# Side-chain swaps in a minibinder against a DNA ligase BRCT domain

The target is the BRCT domain of DNA ligase from Bifidobacterium animalis subsp. lactis.

Target sequence: GLPQTLEGKSVVVTGTLEHFSRESAKEAIERRGGKASGSVSRKTDWVVVGANPGSKATKAEELGIPIIDEQQFDTLLATGDVQ

Starting minibinder: SKAIEAELDRQDAGLTIAEKRKNYTAQKKGYIAEIKGLVAIIRAGKGTEATFKRLELVLEMLDSLMQRMVDYKFLTNEEIKEIQALYKEAIAVL

Predicted structure:
């Protein structure tokens, strides 16, 4: 099994990722104990932004939710942190 | 939302790419016009609870439609930027 690096974490994905489909990104989050949320709220831990993002990226900016790119998403999946 | 995505799937059944393009373009224009109108009402201090709820719903509908139009390559980069700017305006009044 995979390390549970995202246990208790909520992640939203918006836009087009290079190495993930929408479904594979959701599966990657869930297999590591995370919640792949469909909407952004104050309880969202990260928003992953790909190309041509939708309104979720704008909402993340408005609410001050951390926005990360795909490289940071890879690191997050592996370690549970974006650094 | 799941309900909005399901409705789009149902509307798309049996349509050609050209028919989808025509329908999506018309829907996009309608949603943009409605959002602009709702934002104007709110900026004038005339927004009601129904106004804000409707704006949230139409934004969600446009977001789902935009993702499909991007996937089909029905939007130019300029059109995408225009929609994103509209999101900024609309979310700012919510």
């Amino acid at each position: 099994g995979l390390p549970q690096t995202l246990e208790g974490k909520s992640v939203v994905v918006t836009g087009t990722l290079e190495h993930f489909s929408r479904e594979s990104a959701k599966e990657a989050i869930e297999r590591r104990g995370g919640k792949a949320s469909g909407s952004v709220s104050r309880k969202t831990d990260w928003v992953v932004v790909g190309a041509n993002p939708g309104s979720k990226a704008t909402k993340a900016e408005e609410l001050g939710i951390p926005i990360i790119d795909e490289q940071q998403f890879d690191t997050l999946l592996a370690t549970g942190d974006v650094q | 939302s799941k309900a909005i995505e399901a409705e789009l799937d149902r509307q798309d059944a049996g349509l050609t790419i050209a028919e989808k393009r025509k329908n999506y373009t018309a829907q996009k224009k309608g949603y943009i016009a409605e959002i602009k109108g709702l934002v104007a009402i709110i900026r004038a201090g005339k927004g009601t609870e129904a106004t804000f709820k409707r704006l949230e719903l139409v934004l969600e509908m446009l977001d789902s439609l935009m993702q499909r139009m991007v996937d089909y390559k029905f939007l130019t980069n300029e059109e995408i930027k225009e929609i994103q700017a509209l999101y900024k305006e609309a979310i700012a009044v919510l």

All structures and effects described here come from computer prediction, with no measurement of binding.

## 1. Position 63

Swapping D to Y at position 63, on the binder's third helix, is predicted to diminish binding sharply. In the starting design, D63 rests against target G54 and hydrogen-bonds to the backbone of target S55. With tyrosine, the binder has no reliable placement, perhaps because a bulky ring cannot substitute for a small carboxylate so near the target's backbone. The starting sequence remains the working design.

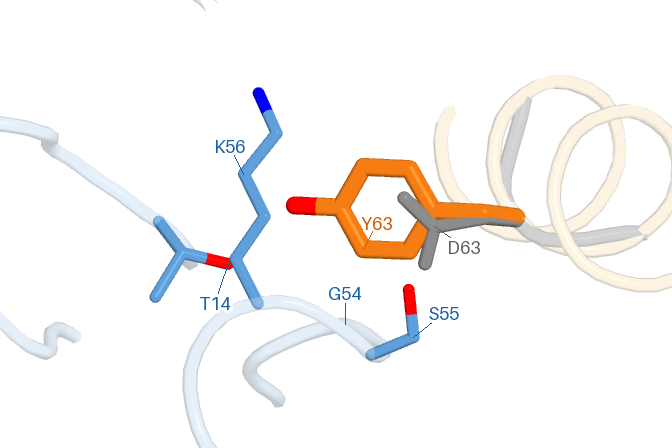
D to Y at position 63, overlaid on the earlier pose, with the old side chain gray, the new one orange and target T14, G54, S55 and K56 blue. These views use one predicted model apiece and draw its polar contacts as dashes; the text goes by what most predictions agree on, which may be fewer bonds.

## 2. Positions 63 and 80

This variant pairs D to E at position 63 with I to Q at position 80, and is predicted to diminish binding greatly. Glutamate keeps the charge but reaches farther, while glutamine makes the fourth helix's contact with target N52 polar. Either could explain why no dependable complex emerges, and neither is kept.

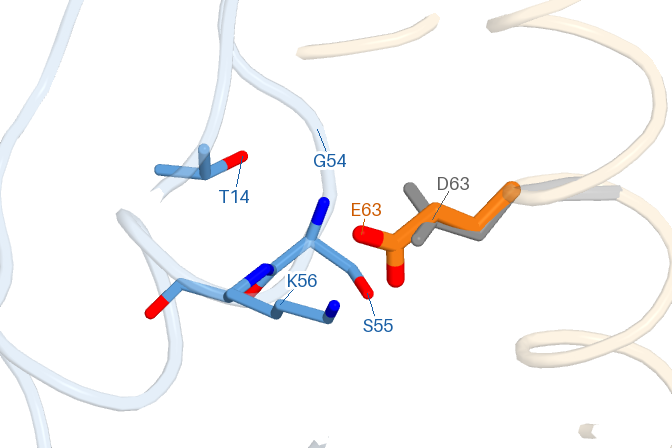
D to E at position 63, overlaid on the earlier pose near target T14, G54, S55 and K56.

## 3. Positions 63 and 91

Together, D to H at position 63 and I to Q at position 91 are predicted to diminish binding severely. Histidine removes the negative charge beside target S55, and glutamine replaces a hydrophobic fourth-helix residue lying against target T58 and E62. The new contacts are uncertain, and both swaps are dropped.

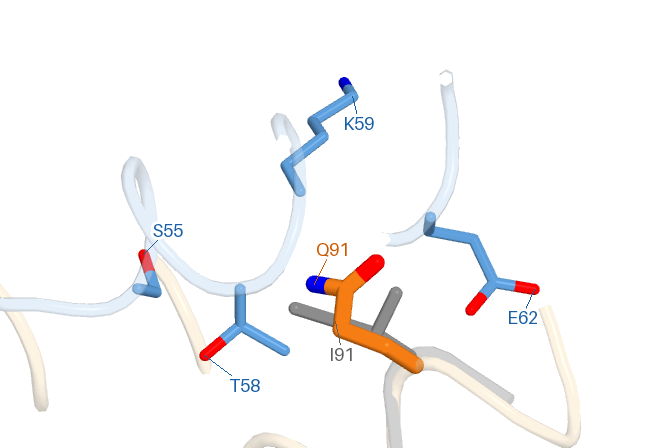
I to Q at position 91, overlaid on the earlier pose near target S55, T58, K59 and E62.

## 4. Positions 63 and 91

Combining D to T at position 63 with I to L at position 91 is predicted to diminish binding markedly. Threonine can still hydrogen-bond and leucine is still hydrophobic, yet the binder finds no clear position. Lost charge or altered branching may be responsible. The working design stands.

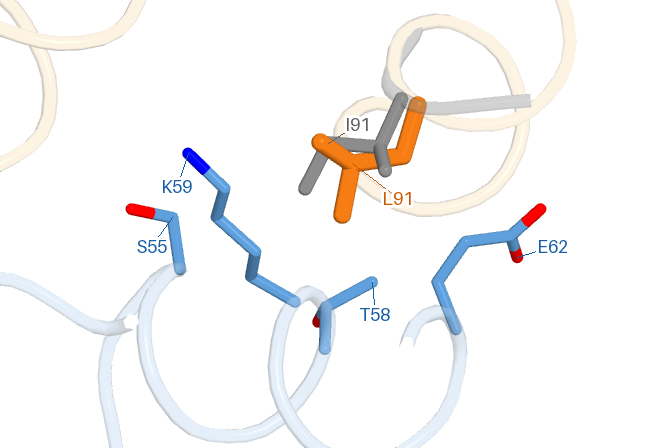
I to L at position 91, overlaid on the earlier pose near target T58 and E62.

## 5. Positions 87 and 91

The swaps Y to I at position 87 and I to M at position 91 are predicted to diminish binding substantially. Binder Y87 covers target G54, S55 and T58, one helical turn from binder I91. Both replacements are nonpolar, so the loss of a defined interface suggests that shape matters too. Neither carries forward.

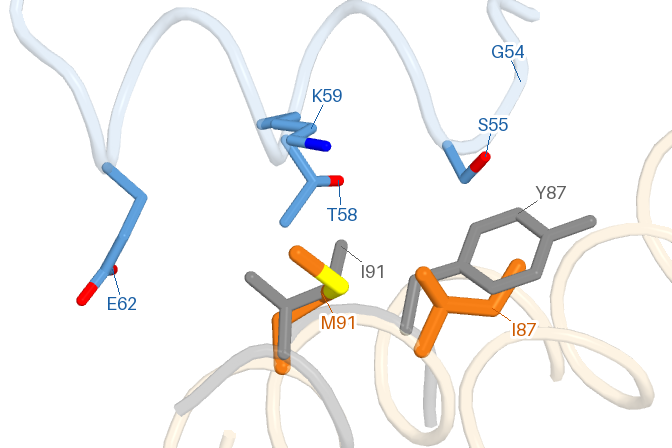
Y to I at position 87 and I to M at position 91, overlaid on the earlier pose near target G54, S55, T58 and E62.

## 6. Positions 63 and 80

A variant with D to G at position 63 and I to S at position 80 is predicted to diminish binding steeply. It trims side chains that meet target N52, G54 and S55, and glycine may also loosen the helix. No trustworthy arrangement results, and the pair is set aside.

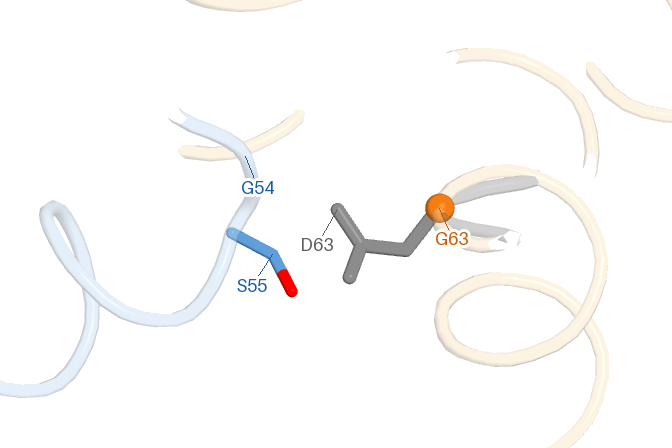
D to G at position 63, overlaid on the earlier pose near target G54 and S55.

## 7. Position 84

Changing Q to R at position 84 is predicted to diminish binding greatly. From the fourth helix, Q84 hydrogen-bonds to the backbone of target P53. Arginine can also donate hydrogen bonds, but its length and charge may suit this loop poorly. Its contacts cannot be assigned reliably, and glutamine stays.

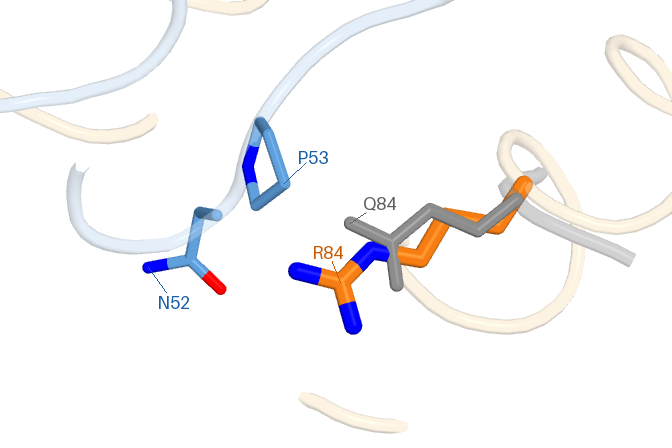
Q to R at position 84, beside target N52 and P53.

## 8. Positions 87 and 91

Made together, Y to S at position 87 and I to Q at position 91 are predicted to diminish binding heavily. The binder gives up both a ring and a branched hydrocarbon facing target T58, and its placement becomes unclear. Lost nonpolar packing is a plausible cause, though the two effects cannot be separated. Both swaps are discarded.

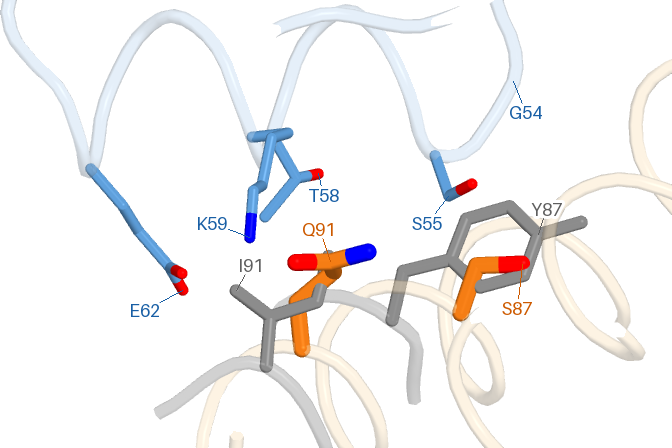
Y to S at position 87 and I to Q at position 91, with target G54, S55, T58 and E62.

## 9. Position 91

On its own, I to T at position 91 is predicted to diminish binding sharply. Threonine branches like isoleucine but is smaller and more polar. The complex becomes ill-defined, suggesting that the carbon atoms of target T58 and E62 need a larger nonpolar partner. Isoleucine is retained.

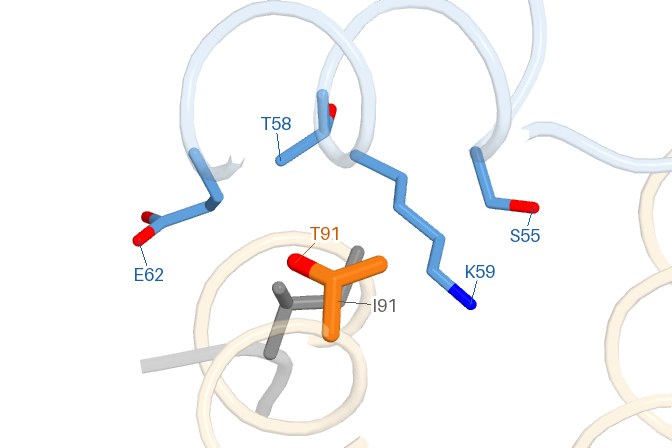
I to T at position 91, facing target S55, T58, K59 and E62.

## 10. Position 87

The swap Y to H at position 87 is predicted to diminish binding severely. Histidine offers a smaller, more polar ring, which probably replaces tyrosine poorly over target G54, S55 and T58. The variant has no convincing bound position, and the working design is unchanged.

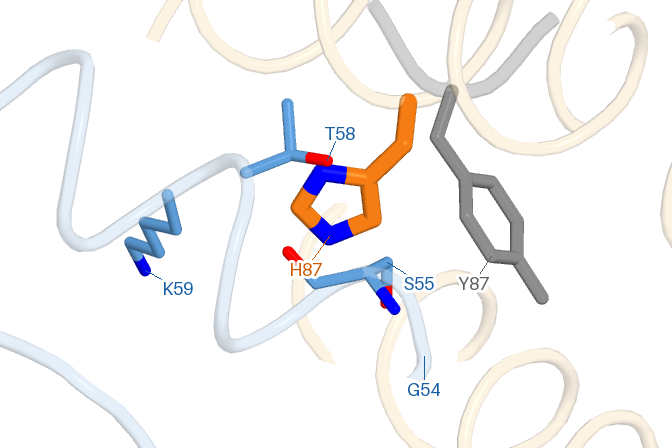
Y to H at position 87, near target G54, S55, T58 and K59.

## 11. Position 63

Swapping D to P at position 63 is predicted to diminish binding by a wide margin. Proline cannot reproduce aspartate's hydrogen bond to target S55, and it tends to distort helices. Either effect could account for the uncertain placement, and aspartate remains.

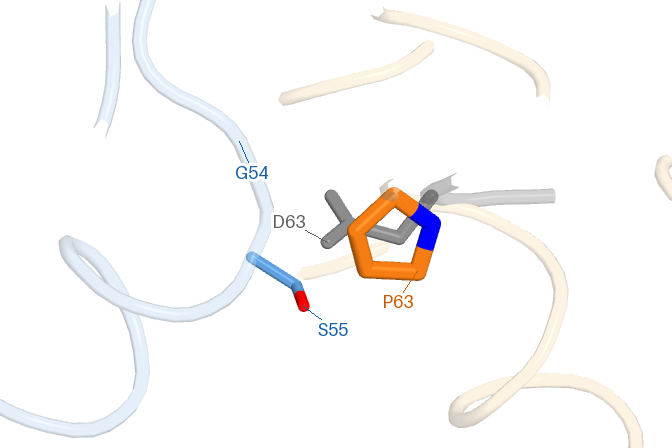
D to P at position 63, overlaid on the earlier pose near target G54 and S55.

## 12. Position 67

A change of Q to D at position 67 is predicted to diminish binding strongly. Q67, on the third helix, lies against target R22, so an acid might seem a natural partner. Yet no dependable interface forms. Aspartate may be too short, or the amide's ability to donate hydrogen bonds may matter. The swap is dropped.

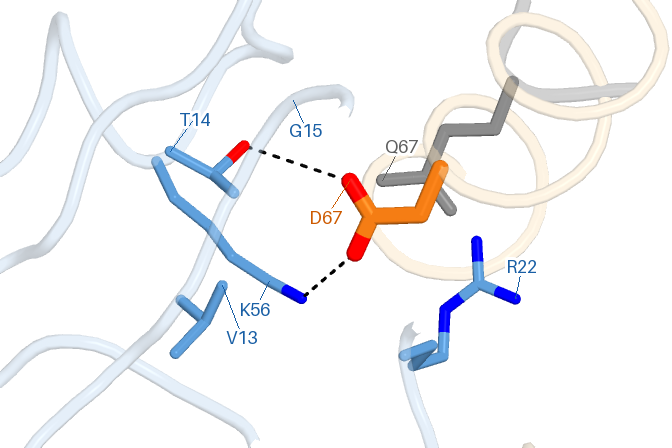
Q to D at position 67, with target T14, G15, R22 and K56.

## 13. Position 87

Changing Y to F at position 87 is predicted to boost binding greatly. Without its hydroxyl, the ring still covers target G54 and S55 but no longer meets T58. Elsewhere, binder Q67 gains a hydrogen bond to the backbone of target N52. The site seems to prefer a full-sized nonpolar ring, and removing the hydroxyl may let the binder settle more snugly on the loop. This variant becomes the working design.

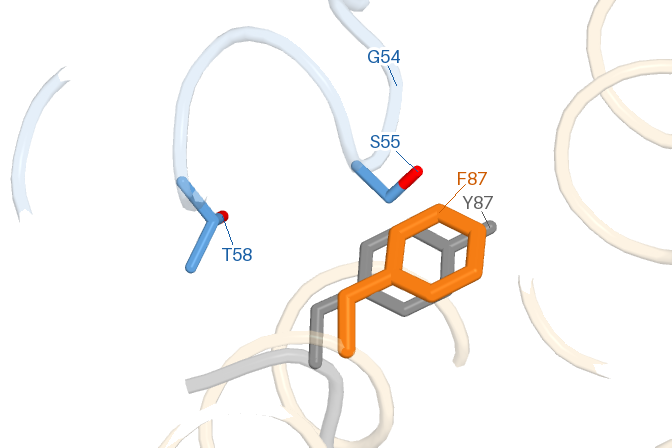
Y to F at position 87, beside target G54, S55 and T58.

## 14. Position 87

In the new working design, F to T at position 87 is predicted to diminish binding drastically. A small polar side chain replaces the flat face over target G54 and S55, leaving no well-defined complex. This fits the inferred need for a broad hydrophobic ring, and phenylalanine stays.

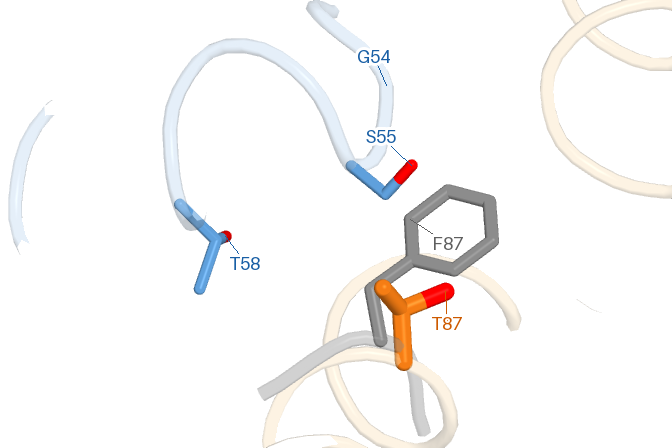
F to T at position 87, beside target G54, S55 and T58.

## 15. Positions 2 and 66

The combination of K to E at position 2 and M to F at position 66 is predicted to boost binding. On the first helix, K2 has no lasting target contact, whereas E2 grazes target K26, whose charge it complements. On the third helix, M66 only skims target N52, P53 and G54, while F66 sits against G54, where the lack of a side chain leaves room for a ring.

Binder D63 also gains a hydrogen bond to target S55, binder Q67 gains one to the backbone of target G15, and binder I91 now reaches target S55. Neither swap is tested alone, so the credit cannot be divided. Both enter the working design.

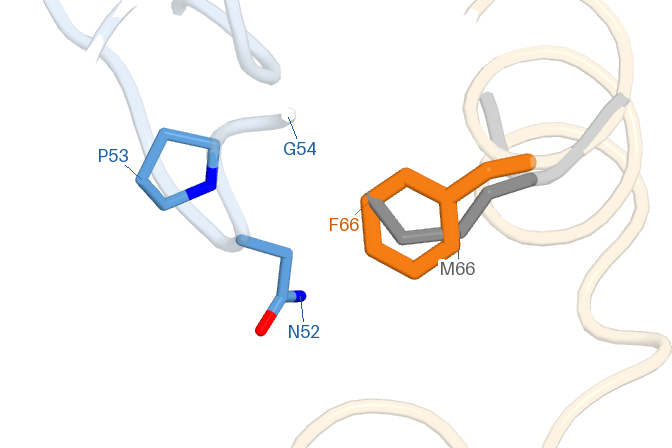
M to F at position 66, next to target N52, P53 and G54.

## 16. Position 59

Swapping L to I at position 59, on the third helix, is predicted to boost binding. Leucine makes no consistent contact, and isoleucine merely brushes target S55. So faint a contact does not explain the gain. The swap is kept.

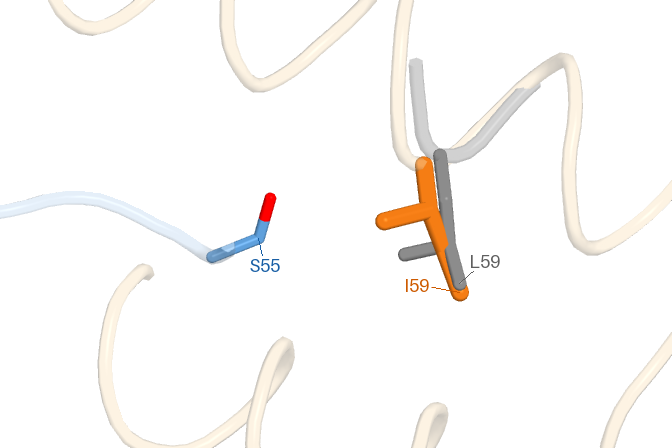
L to I at position 59, near target S55.

## What the target wants from a binder

The best design is variant 16, whose E2, I59, F66 and F87 are together predicted to boost binding greatly over the start.

Final sequence: SEAIEAELDRQDAGLTIAEKRKNYTAQKKGYIAEIKGLVAIIRAGKGTEATFKRLELVIEMLDSLFQRMVDYKFLTNEEIKEIQALFKEAIAVL

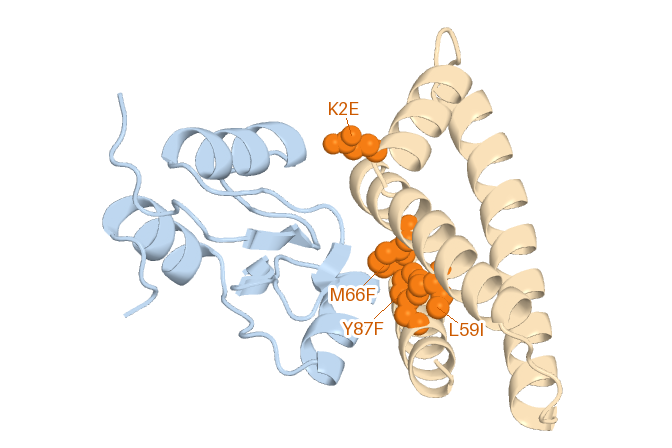
The final complex, with the target pale blue, the binder pale orange and side chains that differ from the start as orange spheres.

The predictions favor a binder whose third and fourth helices fit around the target's N52–G54 loop and the helix that follows. In the confidently modelled final interface, binder F66 and F87 both lie on target G54. Phenylalanine is the best residue tried at position 87, while F66 is supported only in company with E2. Aliphatic side chains flank these rings: binder V70 and I80 meet target N52, and binder I91 meets target S55, T58 and E62. At the edge, isoleucine is preferred to leucine at position 59.

The favored polar residues largely engage the target's backbone. Binder D63 hydrogen-bonds to both the backbone and side chain of target S55, binder Q67 to the backbone of target G15 and N52, and binder Q84 to that of target P53. Binder D71, which is never varied, adds a hydrogen bond to target T16 and a salt bridge with target R22.

The predictions argue against tyrosine or proline at binder position 63, aspartate at 67, arginine at 84, and smaller polar residues at 87 or 91. Even conservative choices, such as glutamate at 63 or leucine at 91, deserve caution, although they are tested only in pairs, as are the polar replacements at 80. Overall, the predictions favor nonpolar rings over the target's glycine, branched hydrophobic residues on either side, and aspartate and glutamine placed to reach the nearby backbone.